# Editing a nanobody against a Winogradskyella DUF2147 protein

The target is a DUF2147 domain-containing protein from Winogradskyella.

Target sequence: MINNTIAFFILFTVFFNLPAQDILGQWKTIDDNTGDAKSIVEIYEEDGKIYGKIIAVTNPDVEFRTCNDCSGAHKDQPIVGLVFIEGLTKNGKVYDGGTILNPENGTTYRCRLKLEDDSDTLQVRGYLAFFYRTQYWKRVK

Starting nanobody, numbered sequentially: DVQLQESGGGLVQAGGSLRLSCAASGSIDSFVLMGWWRQAPGKEREFVARIFFGDDILLADSVKGRFTISIDSAENTLALQMNRLKPEDTAVYYCFAVRSNRYWGQGTQVTVSS

Computed backbone of the complex, before any changes:
């Protein structure tokens, strides 16, 4: 019966052929000086775009800190819960076309995310004028 | 949708012990960060202890050596063992936990009499 093969094929192709977004989930941000985790960021998809939210900080002194140097909708918002990566889209192996906000100084950068070869390391790059800075975040397992 | 419920508070004499528990809806192993804050009357909320990924523990200096934080996966609870209690430990103790959002319990009263 042709329907059994087609129905079986349709059911499996819906689940087997849809690639998972490889950068979604939770990531440890790393303190450049100590090598210890500084915060947890959740990268998620909403309406076809990629966002990042600070969901935890490891230093309790920062727990209730607000983004006082931020502008617009981010000004004086709590750092824990802040959506600070906004509007990225997938372009080949990278995610770009959006922004990343540094809540420590209120500066917004053009953002590029790229999953490294080990798939548990995320390259995070912020661009401002002629310069860029790169960080590496580790996947929360 | 996450609910946290503290228990184990009460009245205890100075030098005594209490064990606080925080029950979570859903699996407690799904939280990346759990801990305790406290608030005494007329004071700001004060950090007590947290456990990060089940094994990275930080305690406030005021409770080091007296308090122990742990996760009991079998009971699906976060625990705070409080020993050698002082009147200064009197406060409402709040459980918190983080998954996709940060969640707070309603608090449990601890009163340490001199």
């Amino acid at each position: 019966m042709i329907n059994n093969t087609i129905a079986f094929f349709i059911l499996f192709t819906v689940f087997f052929n849809l690639p998972a977004q490889d950068i979604l989930g939770q990531w440890k941000t790393i303190d450049d000086n100590t090598g210890d985790a500084k915060s947890i960021v959740e990268i998620y998809e909403e309406d076809g775009k990629i966002y990042g939210k600070i969901i935890a900080v490891t230093n309790p002194d920062v727990e209730f800190r607000t983004c006082n140097d931020c502008s617009g909708a981010h000004k004086d918002q709590p750092i824990v819960g802040l959506v600070f990566i906004e509007g990225l889209t997938k372009n080949g192996k990278v995610y770009d076309g959006g922004t990343i906000l540094n809540p420590e100084n209120g500066t917004t950068y053009r953002c590029r995310l790229k999953l490294e070869d080990d798939s548990d390391t995320l390259q995070v790059r912020g661009y401002l004028a002629f310069f860029y800075r790169t960080q590496y975040w580790k996947r929360v397992k | 949708d996450v609910q946290l419920q503290e228990s184990g508070g009460g009245l205890v004499q100075a030098g005594g012990s209490l064990r606080l528990s925080c029950a979570a809806s859903g699996s407690i192993d799904s939280f990346v960060l759990m801990g305790w804050w406290r608030q005494a009357p007329g004071k700001e909320r004060e950090f007590v202890a947290r456990i990060f990924f089940g094994d990275d523990i930080l305690l406030a200096d005021s409770v080091k050596g007296r308090f122990t934080i742990s996760i009991d996966s079998a009971e699906n609870t976060l625990a705070l063992q409080m020993n050698r209690l002082k009147p200064e430990d009197t406060a409402v103790y709040y459980c918190f936990a983080v998954r996709s959002n940060r969640y707070w319990g309603q608090g449990t009263q601890v009163t340490v009499s001199s």

All structures and outcomes here are computed predictions, not laboratory measurements.

## R99S and S100L

Problem: In the binder's CDR3, Arg99 hydrogen-bonds through its backbone to target Gln26, and Ser100 bonds to target Glu42 and Lys53. Is predicted binding worse or better with R99S and S100L?

Solution: Worse, so the starting design remains the reference. Ser99 keeps the backbone bond, but Leu100 only grazes the target, and binder Asn101 loses its bond to Lys53. Losing these polar links probably outweighs new packing between binder Arg45 and target Phe64.

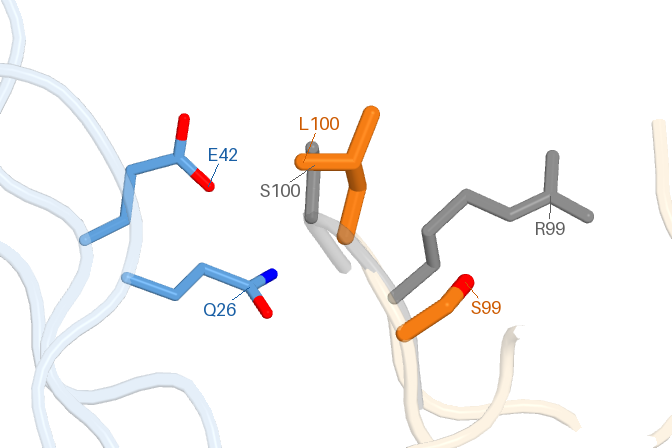
R99S and S100L near target Gln26 and Glu42, with old side chains gray, new ones orange and target residues blue. Only one of the repeated predictions is pictured each time, with dashes for its possible hydrogen bonds; some don't hold up in repeat predictions, and the text doesn't count them.

## M34L and L58D

Problem: Binder Met34 (CDR1) makes no lasting contact, while Leu58 (CDR2) rests on target Pro60. Does the M34L/L58D mutant retain, exceed or fall short of the reference's predicted binding?

Solution: It exceeds it and becomes the reference. Leu34 stays off the target and Asp58 only brushes it. Binder Arg50 gains Pro60 packing and a bond to target Val57's backbone, which may explain the improvement.

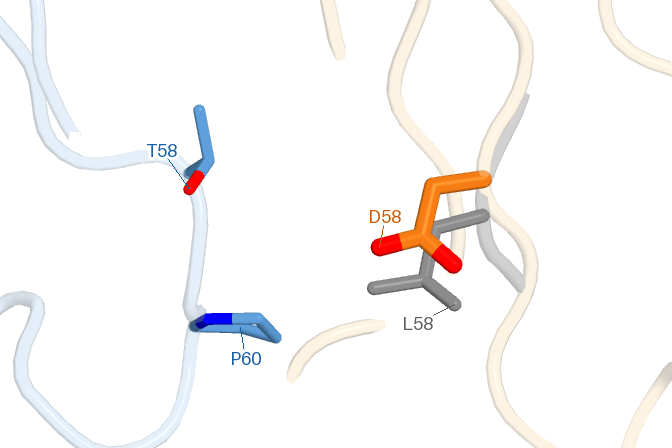
L58D near target Thr58 and Pro60.

## V32F and V98L

Problem: Binder Val32 (CDR1) lies against target Ile40, and Val98 (CDR3) against target Ile55. Would you expect V32F with V98L to destabilise the complex?

Solution: Yes, it is likely much less stable, and no reliable binding arrangement emerges. Larger side chains may crowd this hydrophobic patch, though neither edit can be blamed alone.

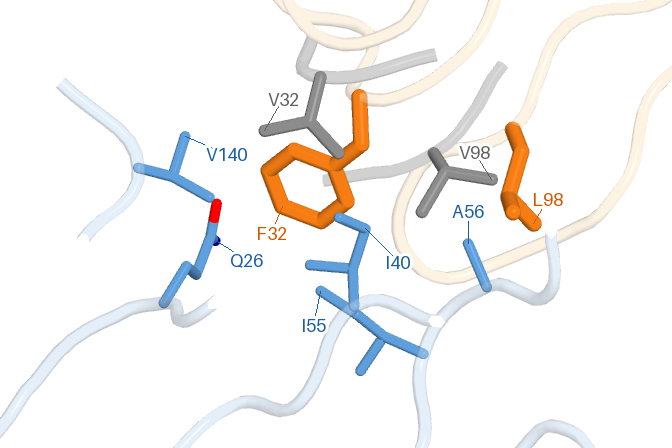
V32F and V98L near target Ile40 and Ile55.

## V32D

Problem: Binder Val32 touches target Ile40. What verdict would you give V32D for binding?

Solution: Very unfavourable; predicted binding plunges, and the nanobody cannot be placed with confidence. Burying a carboxylate against isoleucine probably sheds water without supplying a polar partner.

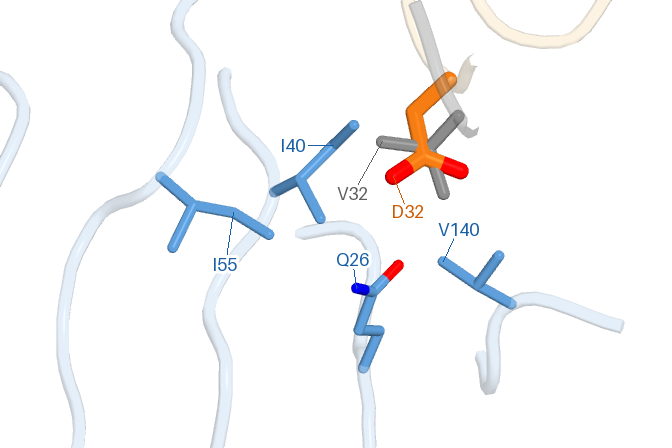
V32D near target Ile40 and Ile55.

## R50L and R102I

Problem: Binder Arg50 (CDR2) bonds to target Val57's backbone and contacts Thr58 and Pro60. Binder Arg102 (CDR3) salt-bridges target Glu63, bonds to its backbone and touches Val80. Is modelled binding worse or better with R50L and R102I?

Solution: Far worse, with no dependable docking. Neither hydrocarbon side chain can donate hydrogen bonds or pair with a charge, which is the likely problem.

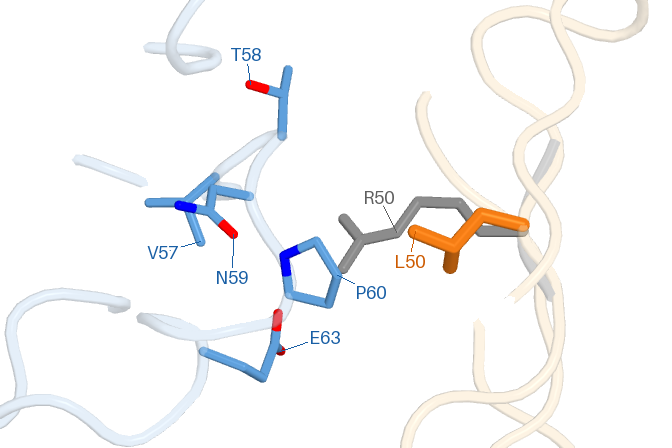
R50L overlaid on the reference's pose, near target Val57, Thr58 and Pro60.

## F53V and D58S

Problem: In CDR2, binder Phe53 covers target Lys28, Ile40 and Val140, while Asp58 skims target Thr58 and Pro60. Does F53V/D58S retain, exceed or fall short of the reference's computed binding?

Solution: It roughly retains it, and the reference stands. Val53 merely grazes target Lys141, Ser58 has no lasting contact, and binder Arg50 leaves Pro60. The aromatic ring appears dispensable.

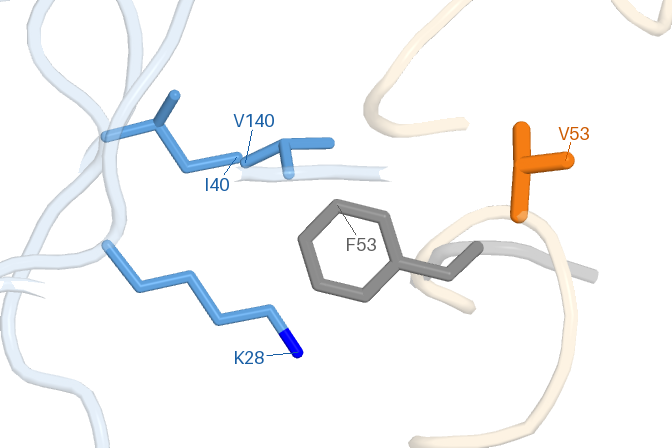
F53V near target Lys28, Ile40 and Val140.

## L33K and R102H

Problem: Binder Leu33 (CDR1) brushes target Ala56, and Arg102 engages target Glu63 and Val80. Would you expect L33K with R102H to destabilise the complex?

Solution: Yes, severely, in the model. His102 keeps only Val80, while Lys33 takes over the Glu63 salt bridge and bonds to target Val57's backbone. The nanobody shifts, losing binder Val32's contact with Ile40 and Arg50's with Val57 and Pro60. Reaching Glu63 from elsewhere apparently cannot compensate.

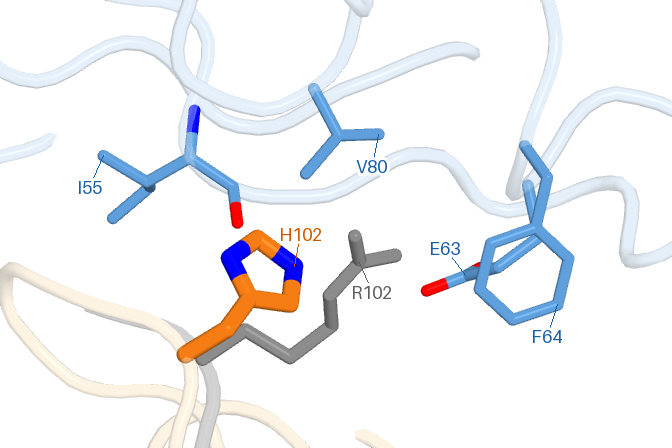
R102H near target Glu63, Phe64 and Val80.

## R50I

Problem: Binder Arg50 lies along target Thr58 and Pro60, bonding to Val57's backbone. What is your verdict on R50I?

Solution: Strongly unfavourable; computed binding drops and no convincing complex forms. This edit suffices alone, suggesting that the target's loop needs a long hydrogen-bond donor to reach its backbone.

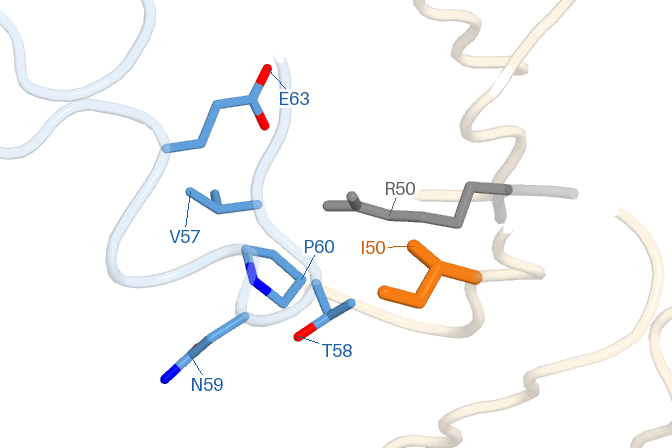
R50I near target Val57, Thr58 and Pro60.

## R102L

Problem: Binder Arg102 pairs with target Glu63 and leans on Val80. Is predicted binding worse or better with R102L?

Solution: Much worse, with the nanobody's position uncertain. Leucine could suit Val80 but offers Glu63 nothing, so arginine's charged tip probably matters most.

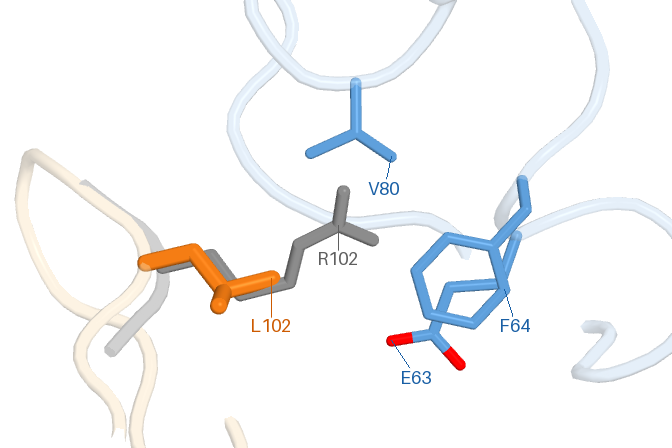
R102L near target Glu63 and Val80.

## F52L

Problem: Binder Phe52 (CDR2) sits against target Ile40 and Thr58. Does F52L retain, exceed or fall short of the reference's modelled binding?

Solution: It exceeds it and becomes the reference. Leu52 keeps only Thr58, and binder Arg50 gives up Val57 and Pro60. A smaller side chain may fit more comfortably, but the contacts do not explain the gain.

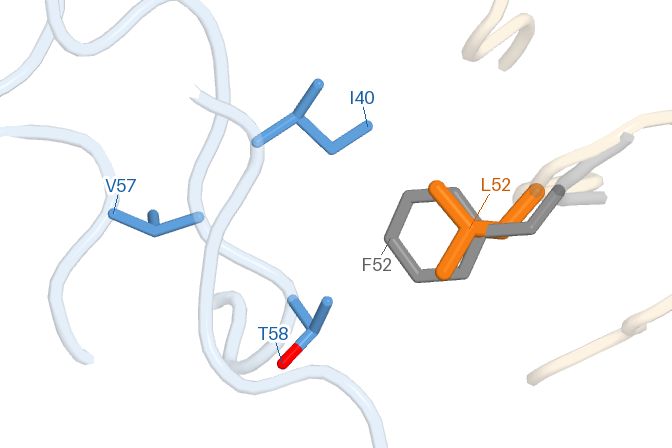
F52L near target Ile40 and Thr58.

## V32L and L33F

Problem: Binder Val32 meets target Ile40, while Leu33 skims target Ala56 and Val57. Would you expect V32L with L33F to destabilise the complex?

Solution: No, stability likely stays about the same, and the reference is kept. Phe33 settles on target Ile40, Ala56 and Thr58, and binder Arg45 reaches Phe64. However, Leu32 makes only glancing contacts, and binder Phe53, Val98 and Ser100 lose Val140, Ile55 and Glu42 respectively. Gains and losses seem to cancel.

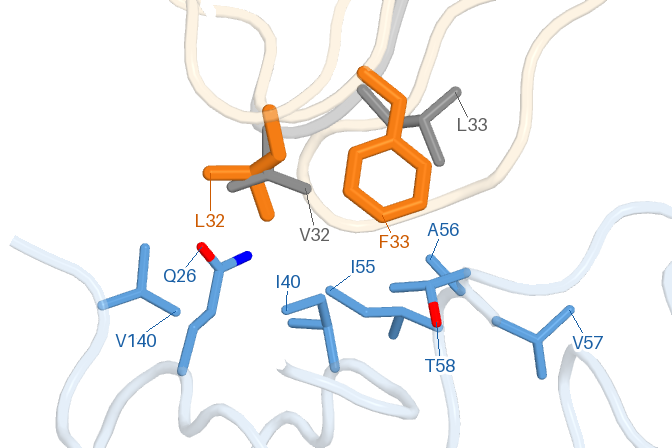
V32L and L33F near target Ile40, Ala56 and Thr58.

## L33V and D58L

Problem: Binder Leu33 lightly touches target Ala56 and Val57, and Asp58 has no lasting contact. What verdict would you give L33V with D58L?

Solution: Favourable; predicted binding rises, making this mutant the reference. Val33 grazes target Ile40 and Ala56, and the restored Leu58 rests on Pro60. That nonpolar contact may help, but an earlier improvement removed it, so the credit is uncertain.

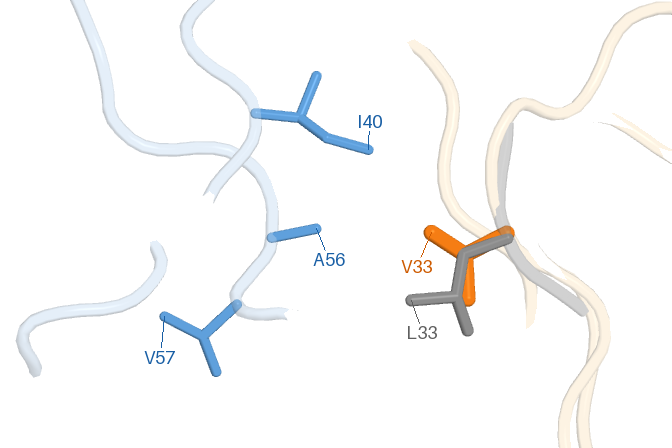
L33V near target Ile40 and Ala56.

## V33W and L58M

Problem: Binder Val33 brushes target Ile40 and Ala56, and Leu58 contacts target Pro60. Is computed binding worse or better with V33W and L58M?

Solution: Far worse. Met58 keeps Pro60, Trp33 presses on Ala56 and binder Phe96 meets target Glu63, while binder Arg102 loses its bond to that residue's backbone. Phenylalanine was tolerated at 33, but tryptophan may be too large.

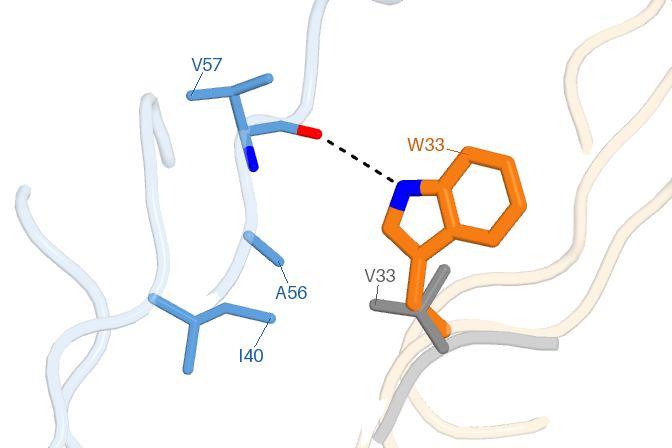
V33W near target Ile40, Ala56 and Val57.

## R50P and F53L

Problem: Binder Arg50 now bonds to target Thr58's backbone, and Phe53 covers target Lys28, Ile40 and Val140. Does R50P/F53L retain, exceed or fall short of the reference's predicted binding?

Solution: It falls far short, yielding no trustworthy complex. Proline is the likelier cause, since it donates no hydrogen bond and every replacement of Arg50 has fared badly.

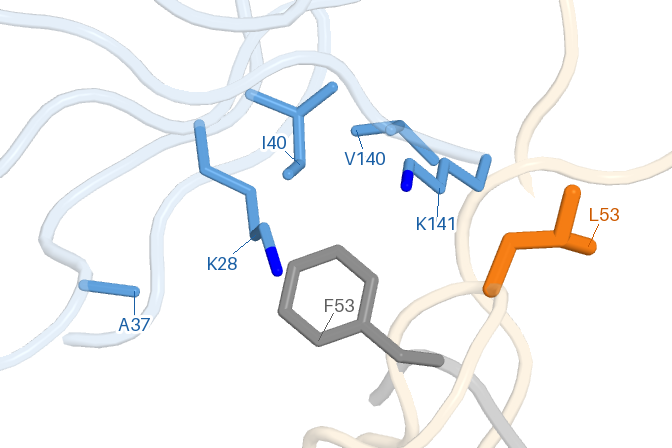
F53L near target Lys28, Ile40 and Val140.

## F53V and D55E

Problem: Binder Phe53 contacts target Lys28, Ile40 and Val140, while Asp55 (CDR2) stays clear of the target. Would you expect F53V with D55E to destabilise the complex?

Solution: No, modelled stability hardly changes, so the reference stays. Val53 keeps Val140, and the longer Glu55 salt-bridges Lys28, perhaps offsetting the lost ring. Binder Leu52 moves from target Thr58 to Ile40, and Arg50 settles against Thr58.

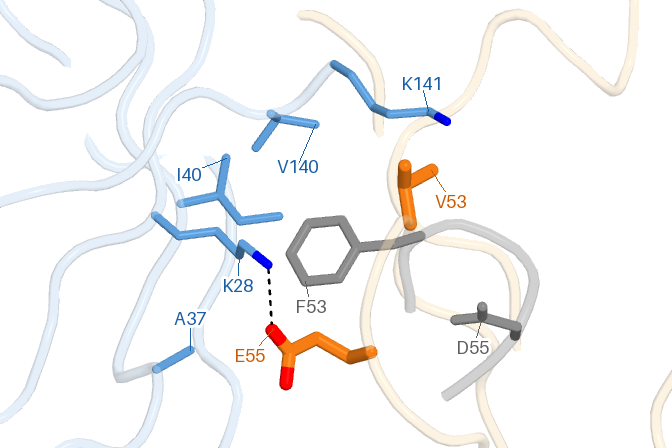
F53V and D55E near target Lys28 and Val140.

## F53T and R102W

Problem: Binder Phe53 lies over target Lys28, Ile40 and Val140, and Arg102 holds target Glu63 and Val80. What is your verdict on F53T with R102W?

Solution: Highly unfavourable; predicted binding falls and the docking becomes unreliable. Position 53 tolerates a similarly sized valine, so the likelier cause is tryptophan's inability to salt-bridge Glu63.

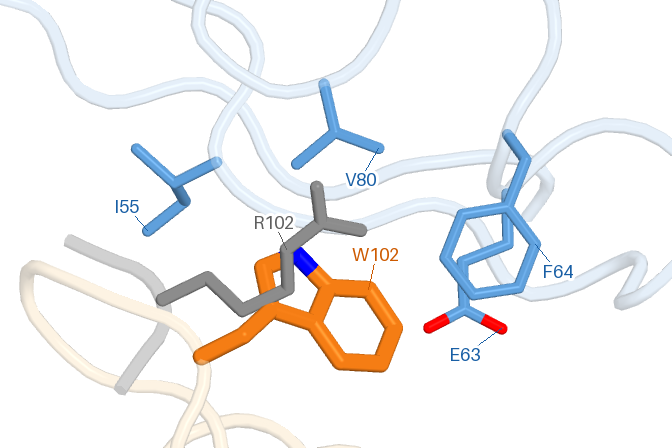
R102W near target Glu63, Phe64 and Val80.

## F53D and V98I

Problem: Binder Phe53 touches target Lys28, Ile40 and Val140, and Val98 touches target Ile55 and Ala56. Is predicted binding worse or better with F53D and V98I?

Solution: Neither; it is essentially unchanged, and the reference stands. Asp53 salt-bridges Lys28 and contacts target Lys141, while Ile98 keeps valine's partners. Binder Val32 gains Gln26 and Val140, and Leu52 gains Ile40. Binder Arg102 loses Val80 and its backbone bond but keeps its salt bridge, suggesting that charge pairing is its main contribution.

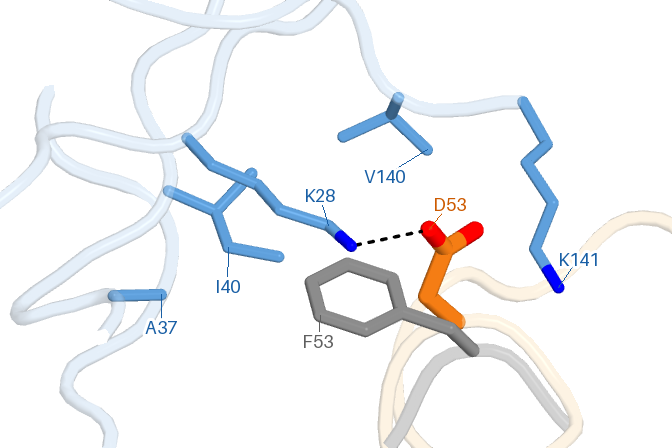
F53D near target Lys28 and Lys141.

## What this target wants from a binder

The best design carries L33V, M34L and F52L, with position 58 back at leucine. It has a confidently modelled interface and is predicted to bind far better than the starting nanobody.

Final sequence: DVQLQESGGGLVQAGGSLRLSCAASGSIDSFVVLGWWRQAPGKEREFVARILFGDDILLADSVKGRFTISIDSAENTLALQMNRLKPEDTAVYYCFAVRSNRYWGQGTQVTVSS

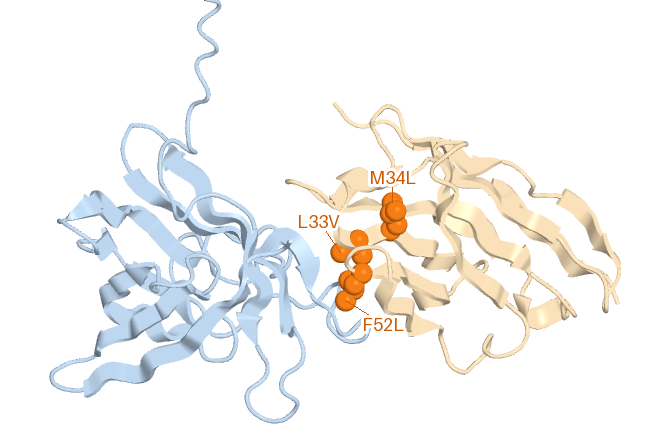
The final complex, with the target pale blue, the binder pale orange and side chains differing from the start as orange spheres.

Above all, the predictions favour two binder arginines: Arg50 to hydrogen-bond the target backbone around Thr58, and Arg102 to pair with target Glu63. Replacing either is very costly, even alone.

They also favour modest nonpolar side chains at binder positions 32, 33, 52 and 98, facing target Ile40, Ile55, Ala56 and Thr58. Binder Ser100 and Asn101 supply hydrogen bonds to target Glu42 and Lys53. The framework's Trp37, Phe47 and Trp104, never edited, cover the target loop bearing Pro60 and Phe64. Binder positions 53 and 58 accept varied chemistry.

Besides replacing the arginines, the predictions argue against aspartate at 32 and, less certainly because these edits came paired, phenylalanine at 32, tryptophan at 33 and leucine at 100.